Student: The target is a C-type lysozyme inhibitor domain-containing protein from Pseudomonadota: MDWGGRWLGPEGTYLEVSGGPGTYSITVRNLDGPRSFDAKAGSGTLVFVRDGTVETIRRGNGTDTGMKWLADKRDCLIVKAGEGYCRG

The starting binder is a nanobody, numbered sequentially along its chain: QVQLVQSGGGLVQAGGSLRLSCAASVRLSSLYFIGWYRQAPGKQRELVADISFGGKTYYADSGKGRFTISRDNAKNTVYLQMNRLKPEDTAVYYCHAPFKRDPDGQAWGQGTQVTVSS

Here is the predicted structure of the unmutated complex.
């Protein structure tokens, strides 16, 4: 519902959320191509495991991403500093 | 700002082949990716294949082993060779390229119908 759909990063990257509620599928596209992960909803977060690391996605604005190309966006998913995806 | 002009497509029997073309108004090296999405009636648009500015290719599972993406940098054109076509490949195919670091910089072609009869 509020997580669902494609969130856009810089340089053609994206994060796409499907499924829910509670359990989601996440597709993250970087320059090496898309990769898919199972994700679970937490308290205001989505949690998935990537390369042995537990990643926690939270909602925020473009400045929360630490990425200048997203700084003017208002509705974003933040995976970590330097990795964010936005809608507006 | 960036225009993508598509050609190819049409009606073909199952098992047949088609080649789609997409000509860019800029050098292909100025695009981060260029490739195709497709949309069948009542379905969401899905990535089929693309190629990065550095030449790395990606193929979605639906066409892997049957579809080949290639480029001609001199003509600013990419090609999707589609072999062993199936009725489920029937869709409108859209050329797509992100061309700016800002995510709003996306270009789409006009769409090309591919219809595969059984």
């Amino acid at each position: 519902m509020d997580w669902g759909g494609r969130w856009l990063g810089p340089e053609g990257t994206y994060l796409e959320v499907s499924g829910g509620p509670g359990t989601y599928s996440i597709t993250v596209r970087n320059l090496d191509g898309p990769r898919s992960f199972d994700a679970k909803a937490g308290s205001g977060t989505l949690v998935f495991v990537r390369d042995g690391t537990v990643e926690t996605i939270r909602r925020g604005n473009g400045t929360d991403t630490g990425m200048k190309w997203l700084a003017d966006k208002r509705d974003c998913l933040i995976v970590k500093a330097g990795e964010g995806y936005c809608r507006g | 700002q960036v225009q993508l002009v598509q050609s190819g497509g049409g009606l073909v029997q199952a098992g047949g082949s088609l080649r789609l073309s997409c000509a860019a108004s800029v050098r292909l090296s100025s695009l981060y990716f260029i490739g195709w999405y497709r949309q069948a009636p009542g379905k969401q648009r899905e990535l089929v294949a693309d190629i990065s500015f550095g030449g790395k290719t990606y193929y979605a599972d639906s066409g892997k082993g049957r579809f080949t993406i290639s480029r001609d940098n001199a003509k600013n054109t990419v090609y999707l060779q589609m072999n062993r076509l199936k009725p489920e490949d029937t869709a409108v195919y859209y050329c797509h390229a992100p061309f700016k670091r800002d995510p709003d910089g996306q270009a789409w072609g006009q769409g090309t119908q591919v219809t595969v009869s059984s």

All structures here, and all judgments of whether an edit helps, harms or preserves binding, are computed rather than measured.

What happens with F33M and R101K together?

Tutor: Predicted binding is weaker. In the parent sequence, F33 in CDR1 rests against target G12, R29 and L31. R101 in CDR3 lies against target E11 and W69, holding E11 through a salt bridge and a backbone hydrogen bond. The variant has no reliable pose, so its contacts cannot explain the loss.

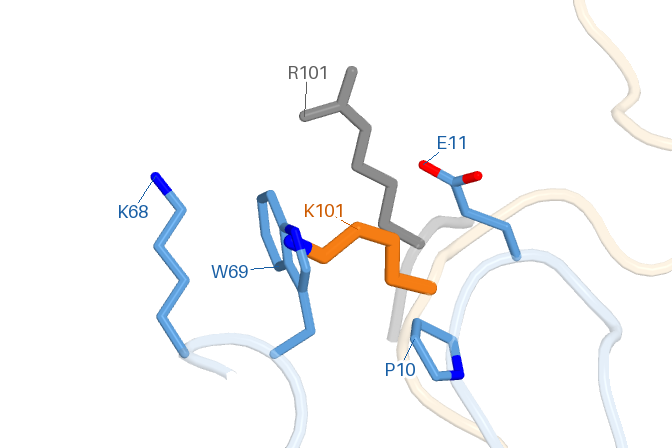
R101K is overlaid on the parent's pose near target E11 and W69, with the old side chain gray, the new one orange and target residues blue. Dashes in these pictures mark polar contacts in a single prediction; the description keeps to bonds found in a majority of the models.

Student: What about K56F with R101Y?

Tutor: This pair is predicted to weaken binding. K56 in CDR2 forms a salt bridge with target D32, as R101 does with target E11. Aromatic replacements remove both positive charges, a plausible cost, though the new binding geometry is uncertain.

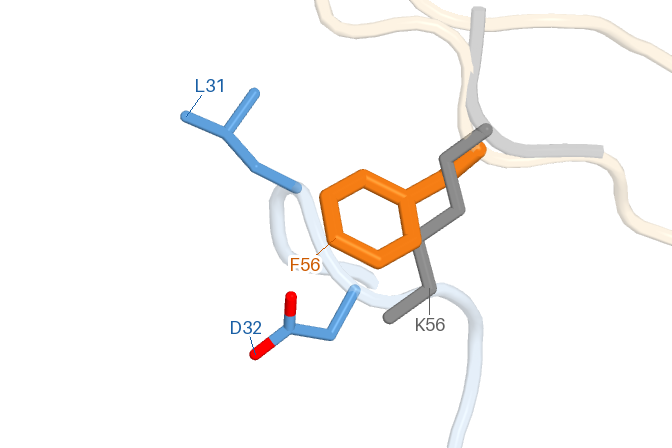
K56F is overlaid on the parent's pose beside target L31 and D32.

Student: And if R101K comes with G54R?

Tutor: Predicted affinity rises, and this becomes the parent sequence. K101 preserves arginine's salt bridge, backbone hydrogen bond and packing. R54 in CDR2, like the glycine before it, makes no consistent target contact, while K56 trades its salt bridge with target D32 for a hydrogen bond to that residue's backbone. These contacts do not clearly explain the gain.

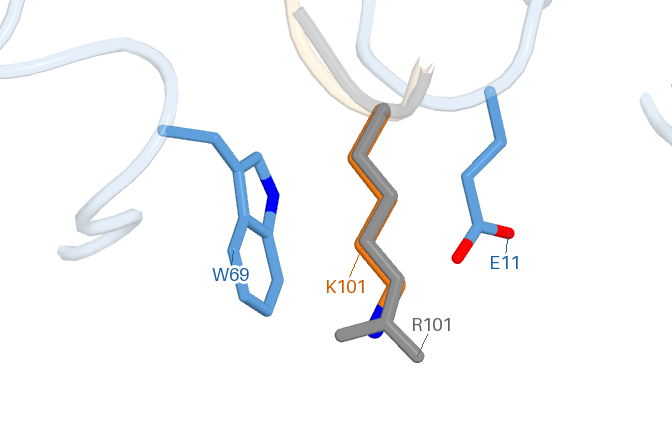
R101K is shown with target E11 and W69.

Student: How do K100N and D104E fare in CDR3?

Tutor: Predicted binding is much weaker. K100 only grazes target E11 and G12, whereas D104 forms a salt bridge with target K73. Glutamate keeps that charge but reaches farther, and asparagine removes a positive charge. With no dependable pose, either could be responsible.

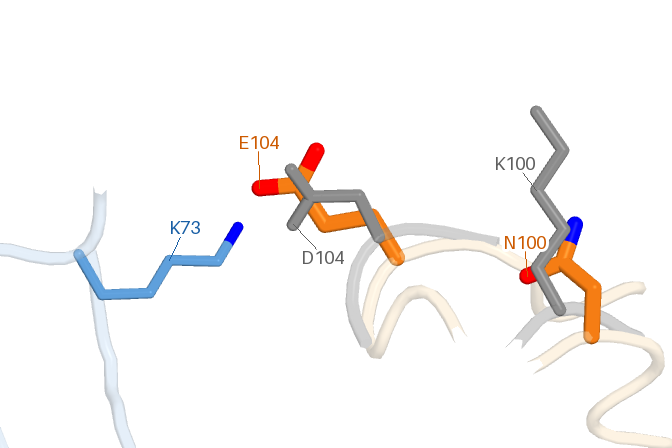
D104E and K100N are shown with target K73.

Student: What do Y32M and P98L do?

Tutor: They are predicted to weaken binding greatly. The binder's Y32 in CDR1 leans on target E11, and P98 in CDR3 on target G12. The variant cannot be placed with confidence, but losing both a flat aromatic ring and proline's backbone constraint may disturb this fit.

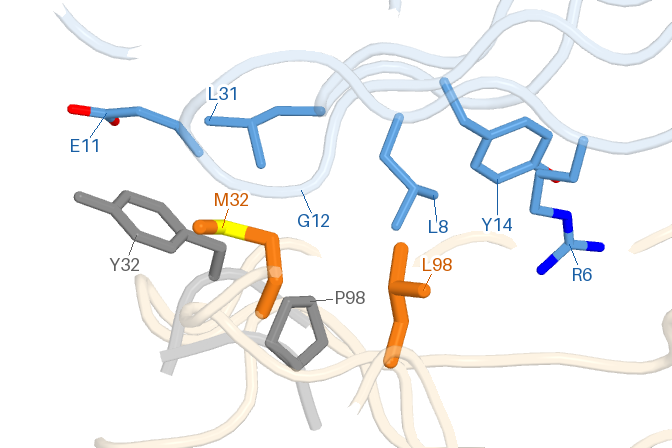
Y32M and P98L appear with target residues including E11, G12 and L31.

Student: Suppose the only edit is Y32W.

Tutor: Predicted affinity falls sharply, and no convincing pose emerges. Tryptophan remains aromatic, but it is bulkier and lacks tyrosine's hydroxyl. Aromatic character alone is apparently not enough beside target E11.

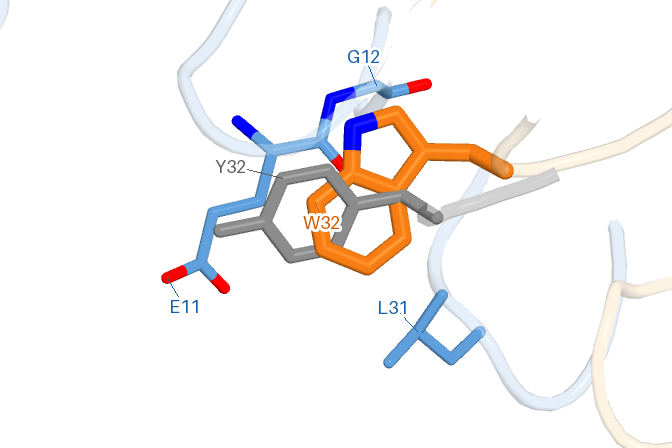
Y32W is shown near target E11, G12 and L31.

Student: What about F33M by itself?

Tutor: Predicted binding is about the same, so the parent sequence keeps F33. Methionine covers the same target residues, G12, R29 and L31, suggesting that a flexible hydrophobic chain can stand in for the ring, although K101 loses its salt bridge with target E11. This variant differs from the earlier F33M and R101K pair only by G54R, which hints that R54 helps.

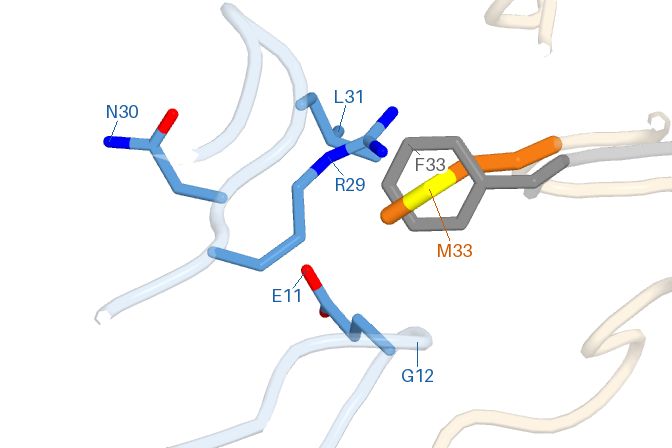
F33M is shown with target G12, R29, L31 and their neighbors.

Student: How does Y32R work with K101Y?

Tutor: The pair is predicted to weaken binding severely. Both original residues contact target E11, and K101 also lies against target W69. Swapping which position is aromatic and which is positive might seem an even trade, but it gives no trustworthy pose, and the two effects cannot be separated.

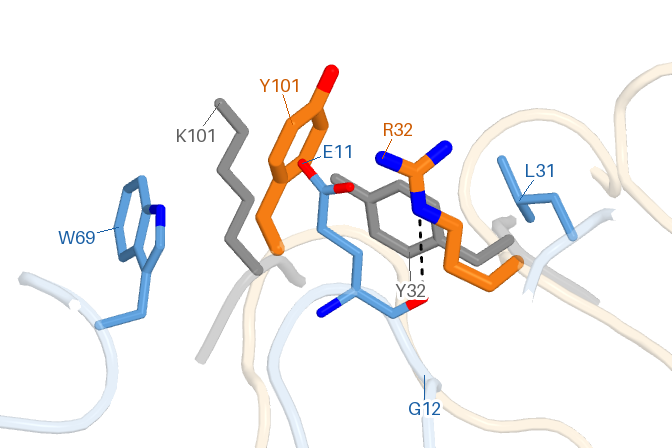
Y32R and K101Y appear with target E11, G12, L31 and W69.

Student: What follows from F53K and D102S?

Tutor: Predicted binding is stronger, and both edits enter the parent sequence. Oddly, each gives up a contact. F53 in CDR2 packs against target L31, but K53 has no steady partner. D102 in CDR3 forms a salt bridge with target K73, but S102 only brushes target W69.

Elsewhere, R54 now settles against target L31 and F33 gains target N30, while K101 loses its salt bridge, P103 loses target G9, and D104 sits close to the like charge of target D72. The new packing may outweigh these costs, but neither edit can take the credit alone.

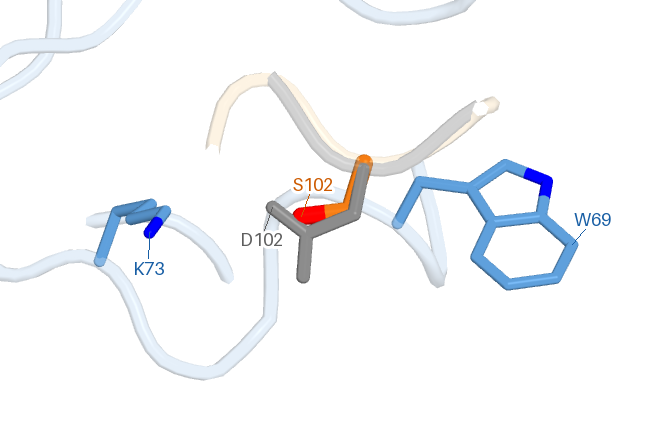
D102S is shown with target W69 and K73.

Student: And R54I with Q106Y?

Tutor: Predicted affinity drops steeply. In the parent sequence, R54 now both packs against target L31 and forms a salt bridge with target D32, while Q106 in CDR3 just skims target L8. Isoleucine cannot supply that charge. This is a possible cause, but the pose is unresolved and the bulkier tyrosine may also matter.

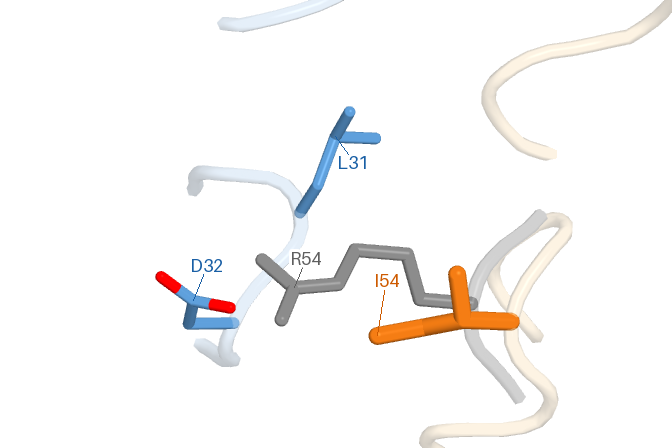
R54I is overlaid on the parent's pose beside target L31 and D32.

Student: What happens in CDR2 with D50Q and T57E?

Tutor: Predicted binding is far weaker, with no clear pose. D50 forms a salt bridge with target R29, while T57 has no lasting target contact. Glutamine cannot maintain the charge pair, and an acid at 57 presumably does not make up for it.

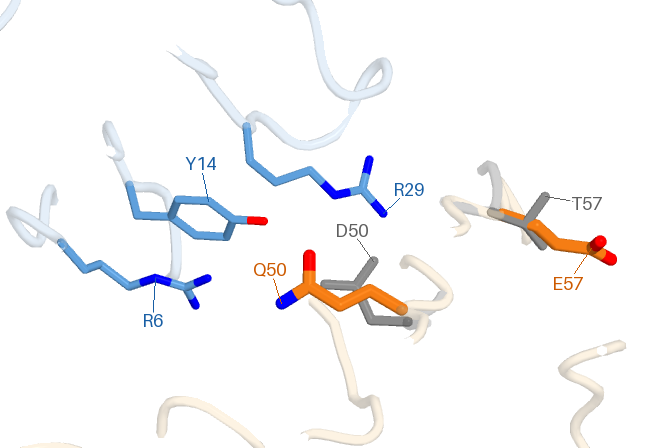
D50Q and T57E are overlaid on the parent's pose with target R6, Y14 and R29.

Student: What does S102I do?

Tutor: It is predicted to weaken binding greatly. Serine makes only glancing contact with target W69, and the isoleucine variant has no reliable pose. Since aspartate and serine are both accommodated here, this part of the loop may need a small polar residue rather than a branched hydrophobic one.

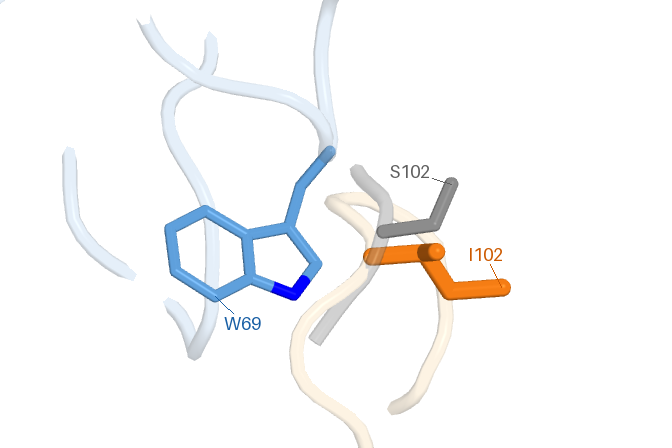
S102I is shown beside target W69.

Student: How about D50W?

Tutor: Predicted affinity falls a long way. Tryptophan can stack against arginine in principle, but no credible pose places it against target R29. The lost salt bridge, the added bulk, or both could account for this.

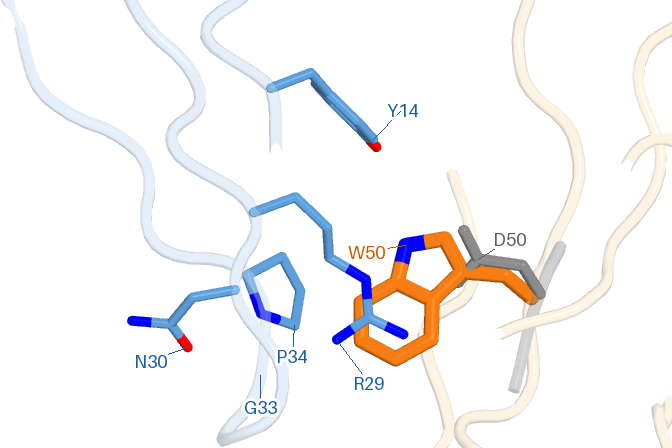
D50W is overlaid on the parent's pose near target Y14, R29 and P34.

Student: What about S52N together with K101S?

Tutor: Predicted binding is weaker. In CDR2, N52 keeps serine's hydrogen bond to the backbone of target L31 but loses the packing against it. S101 keeps the backbone hydrogen bond to target E11 and the contact with target W69, but no longer packs on E11. R54 also loses target L31, and K56 its packing on target D32. The hydrogen bonds survive, so reduced packing is the likelier explanation.

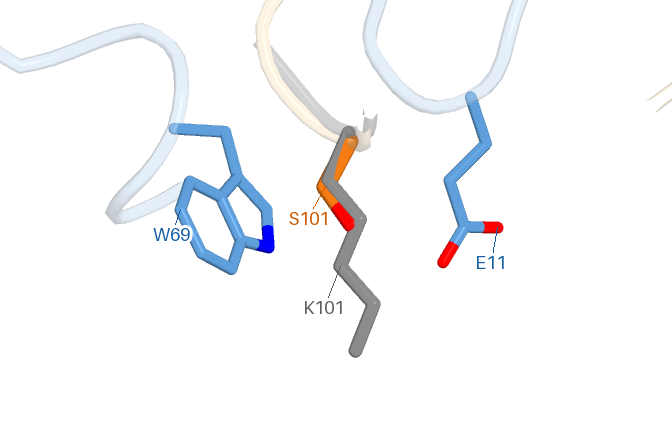
K101S is shown with target E11 and W69.

Student: What is the effect of D104Q?

Tutor: It is predicted to weaken binding markedly. Aspartate forms a salt bridge with target K73 despite sitting near the acidic target D72. Glutamine makes only faint contact with either, and F33 loses target N30. The attraction to K73 seems to be worth more than relief from the nearby like charge.

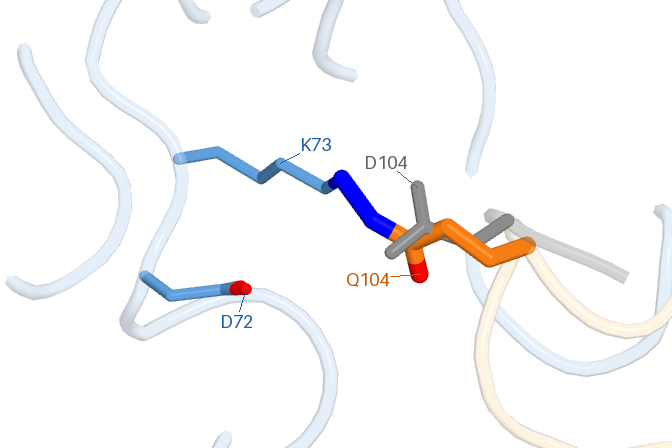
D104Q is shown with target D72 and K73.

Student: And D50N with P98L?

Tutor: Predicted binding is much weaker. Asparagine has roughly aspartate's shape without the charge that pairs with target R29, and leucine replaces the rigid proline against target G12. No pose is dependable, and both positions have featured in earlier losses, so neither can be singled out.

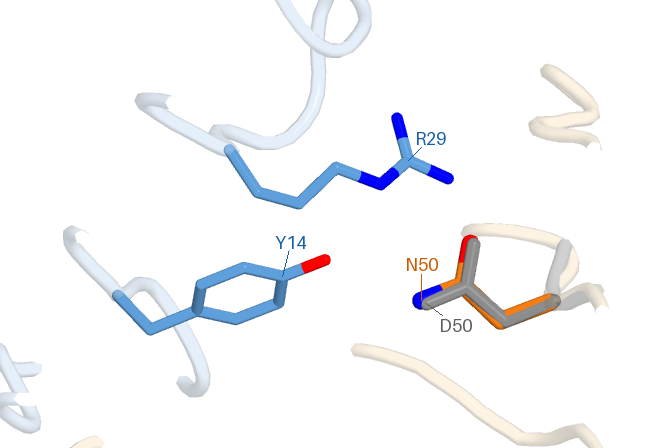
D50N is overlaid on the parent's pose near target Y14 and R29.

Student: How do P103K and D104F fare?

Tutor: Predicted affinity declines sharply, and the binder's placement becomes uncertain. P103 in CDR3 nestles against target L8 and L70, with D104 pairing with target K73. The edits bring a flexible, charged chain to a hydrophobic patch and remove the acid, and either could be costly.

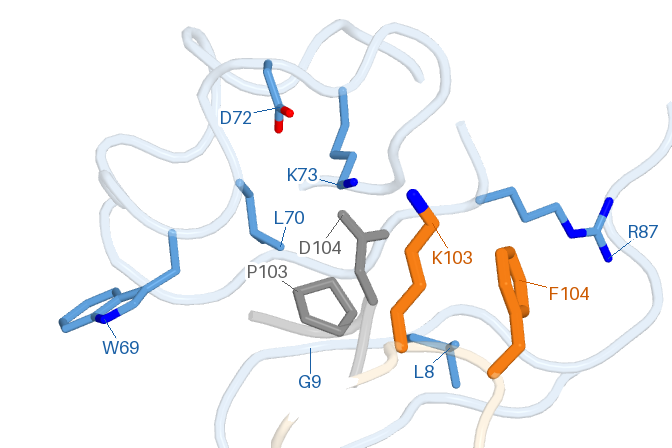
P103K and D104F appear with target residues including L8, L70, D72 and K73.

Student: What about Q106E?

Tutor: Predicted binding is essentially unchanged, and the edit is not carried forward. Glutamine's light touch on target L8 disappears, while the binder's L47 gains contact with target Y14. Position 106 appears peripheral enough to tolerate this similarly sized acid.

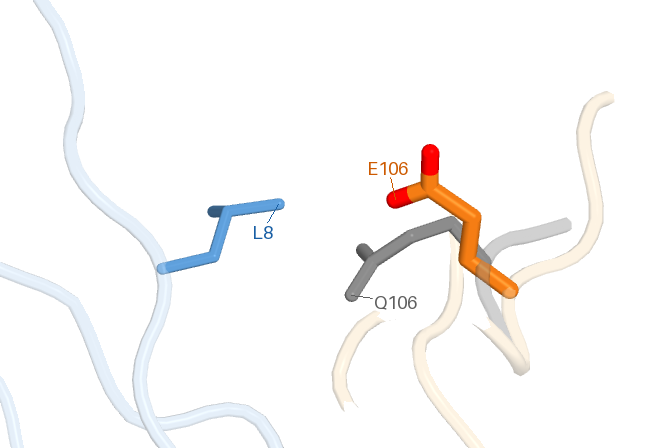
Q106E is shown with target L8.

Student: What does D50E do?

Tutor: It is predicted to strengthen binding, and it joins the parent sequence. Glutamate retains the salt bridge with target R29. Its extra methylene may allow a better geometry, though the contacts themselves show no difference.

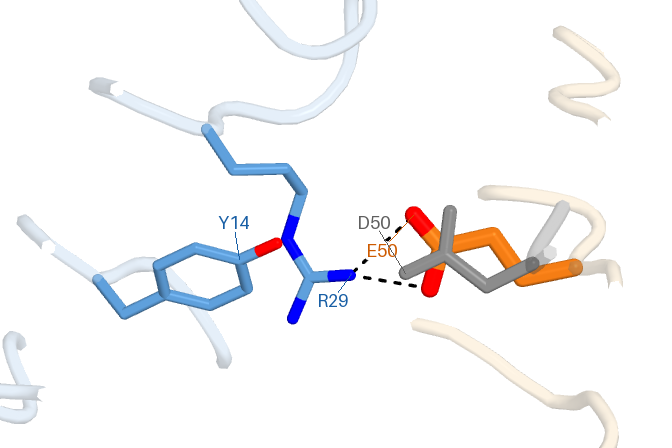
D50E is shown with target Y14 and R29.

Student: Which design comes out best overall?

Tutor: The one carrying D50E, F53K, G54R, R101K and D102S. Its predicted binding is far stronger than the starting nanobody's, and its modelled interface is moderately confident. Its sequence is: QVQLVQSGGGLVQAGGSLRLSCAASVRLSSLYFIGWYRQAPGKQRELVAEISKRGKTYYADSGKGRFTISRDNAKNTVYLQMNRLKPEDTAVYYCHAPFKKSPDGQAWGQGTQVTVSS

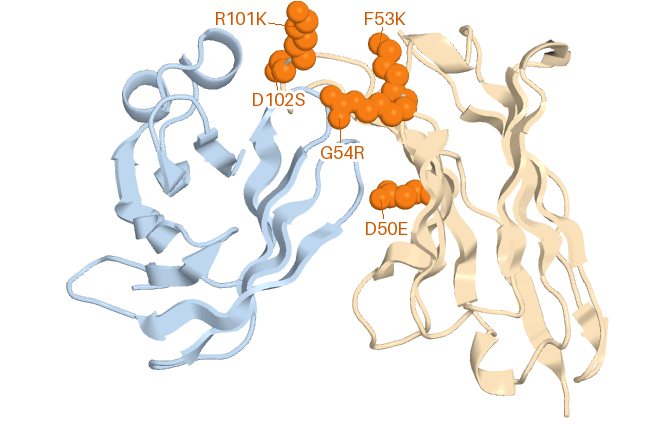
The final complex shows the target in pale blue and the binder in pale orange, with side chains that differ from the start as orange spheres.

Student: So what does this target want from a binder?

Tutor: The predictions favor two well-placed acids: glutamate at binder position 50 for target R29, and aspartate at 104 for target K73. Around target L31 and D32, they favor a small S52 that both packs and hydrogen bonds, with the long, positive R54 and K56 alongside. At 101, a long basic side chain suits target E11 and W69, with a backbone hydrogen bond anchoring the loop.

The modelled packing comes from Y32 against target E11, phenylalanine or methionine at 33 over target G12, R29 and L31, P98 against target G12, and P103 against target L8 and L70. Y37 hydrogen bonds to target R6 and Y58 rests on target P34, though neither is tested by an edit.

The predictions argue against neutralizing the acid at 104, or placing tryptophan at 32 or 50 or isoleucine at 102, where a small polar residue fits. They also disfavor neutral amides at 50, tyrosine at 101 and replacing either proline, though that evidence comes only from paired edits.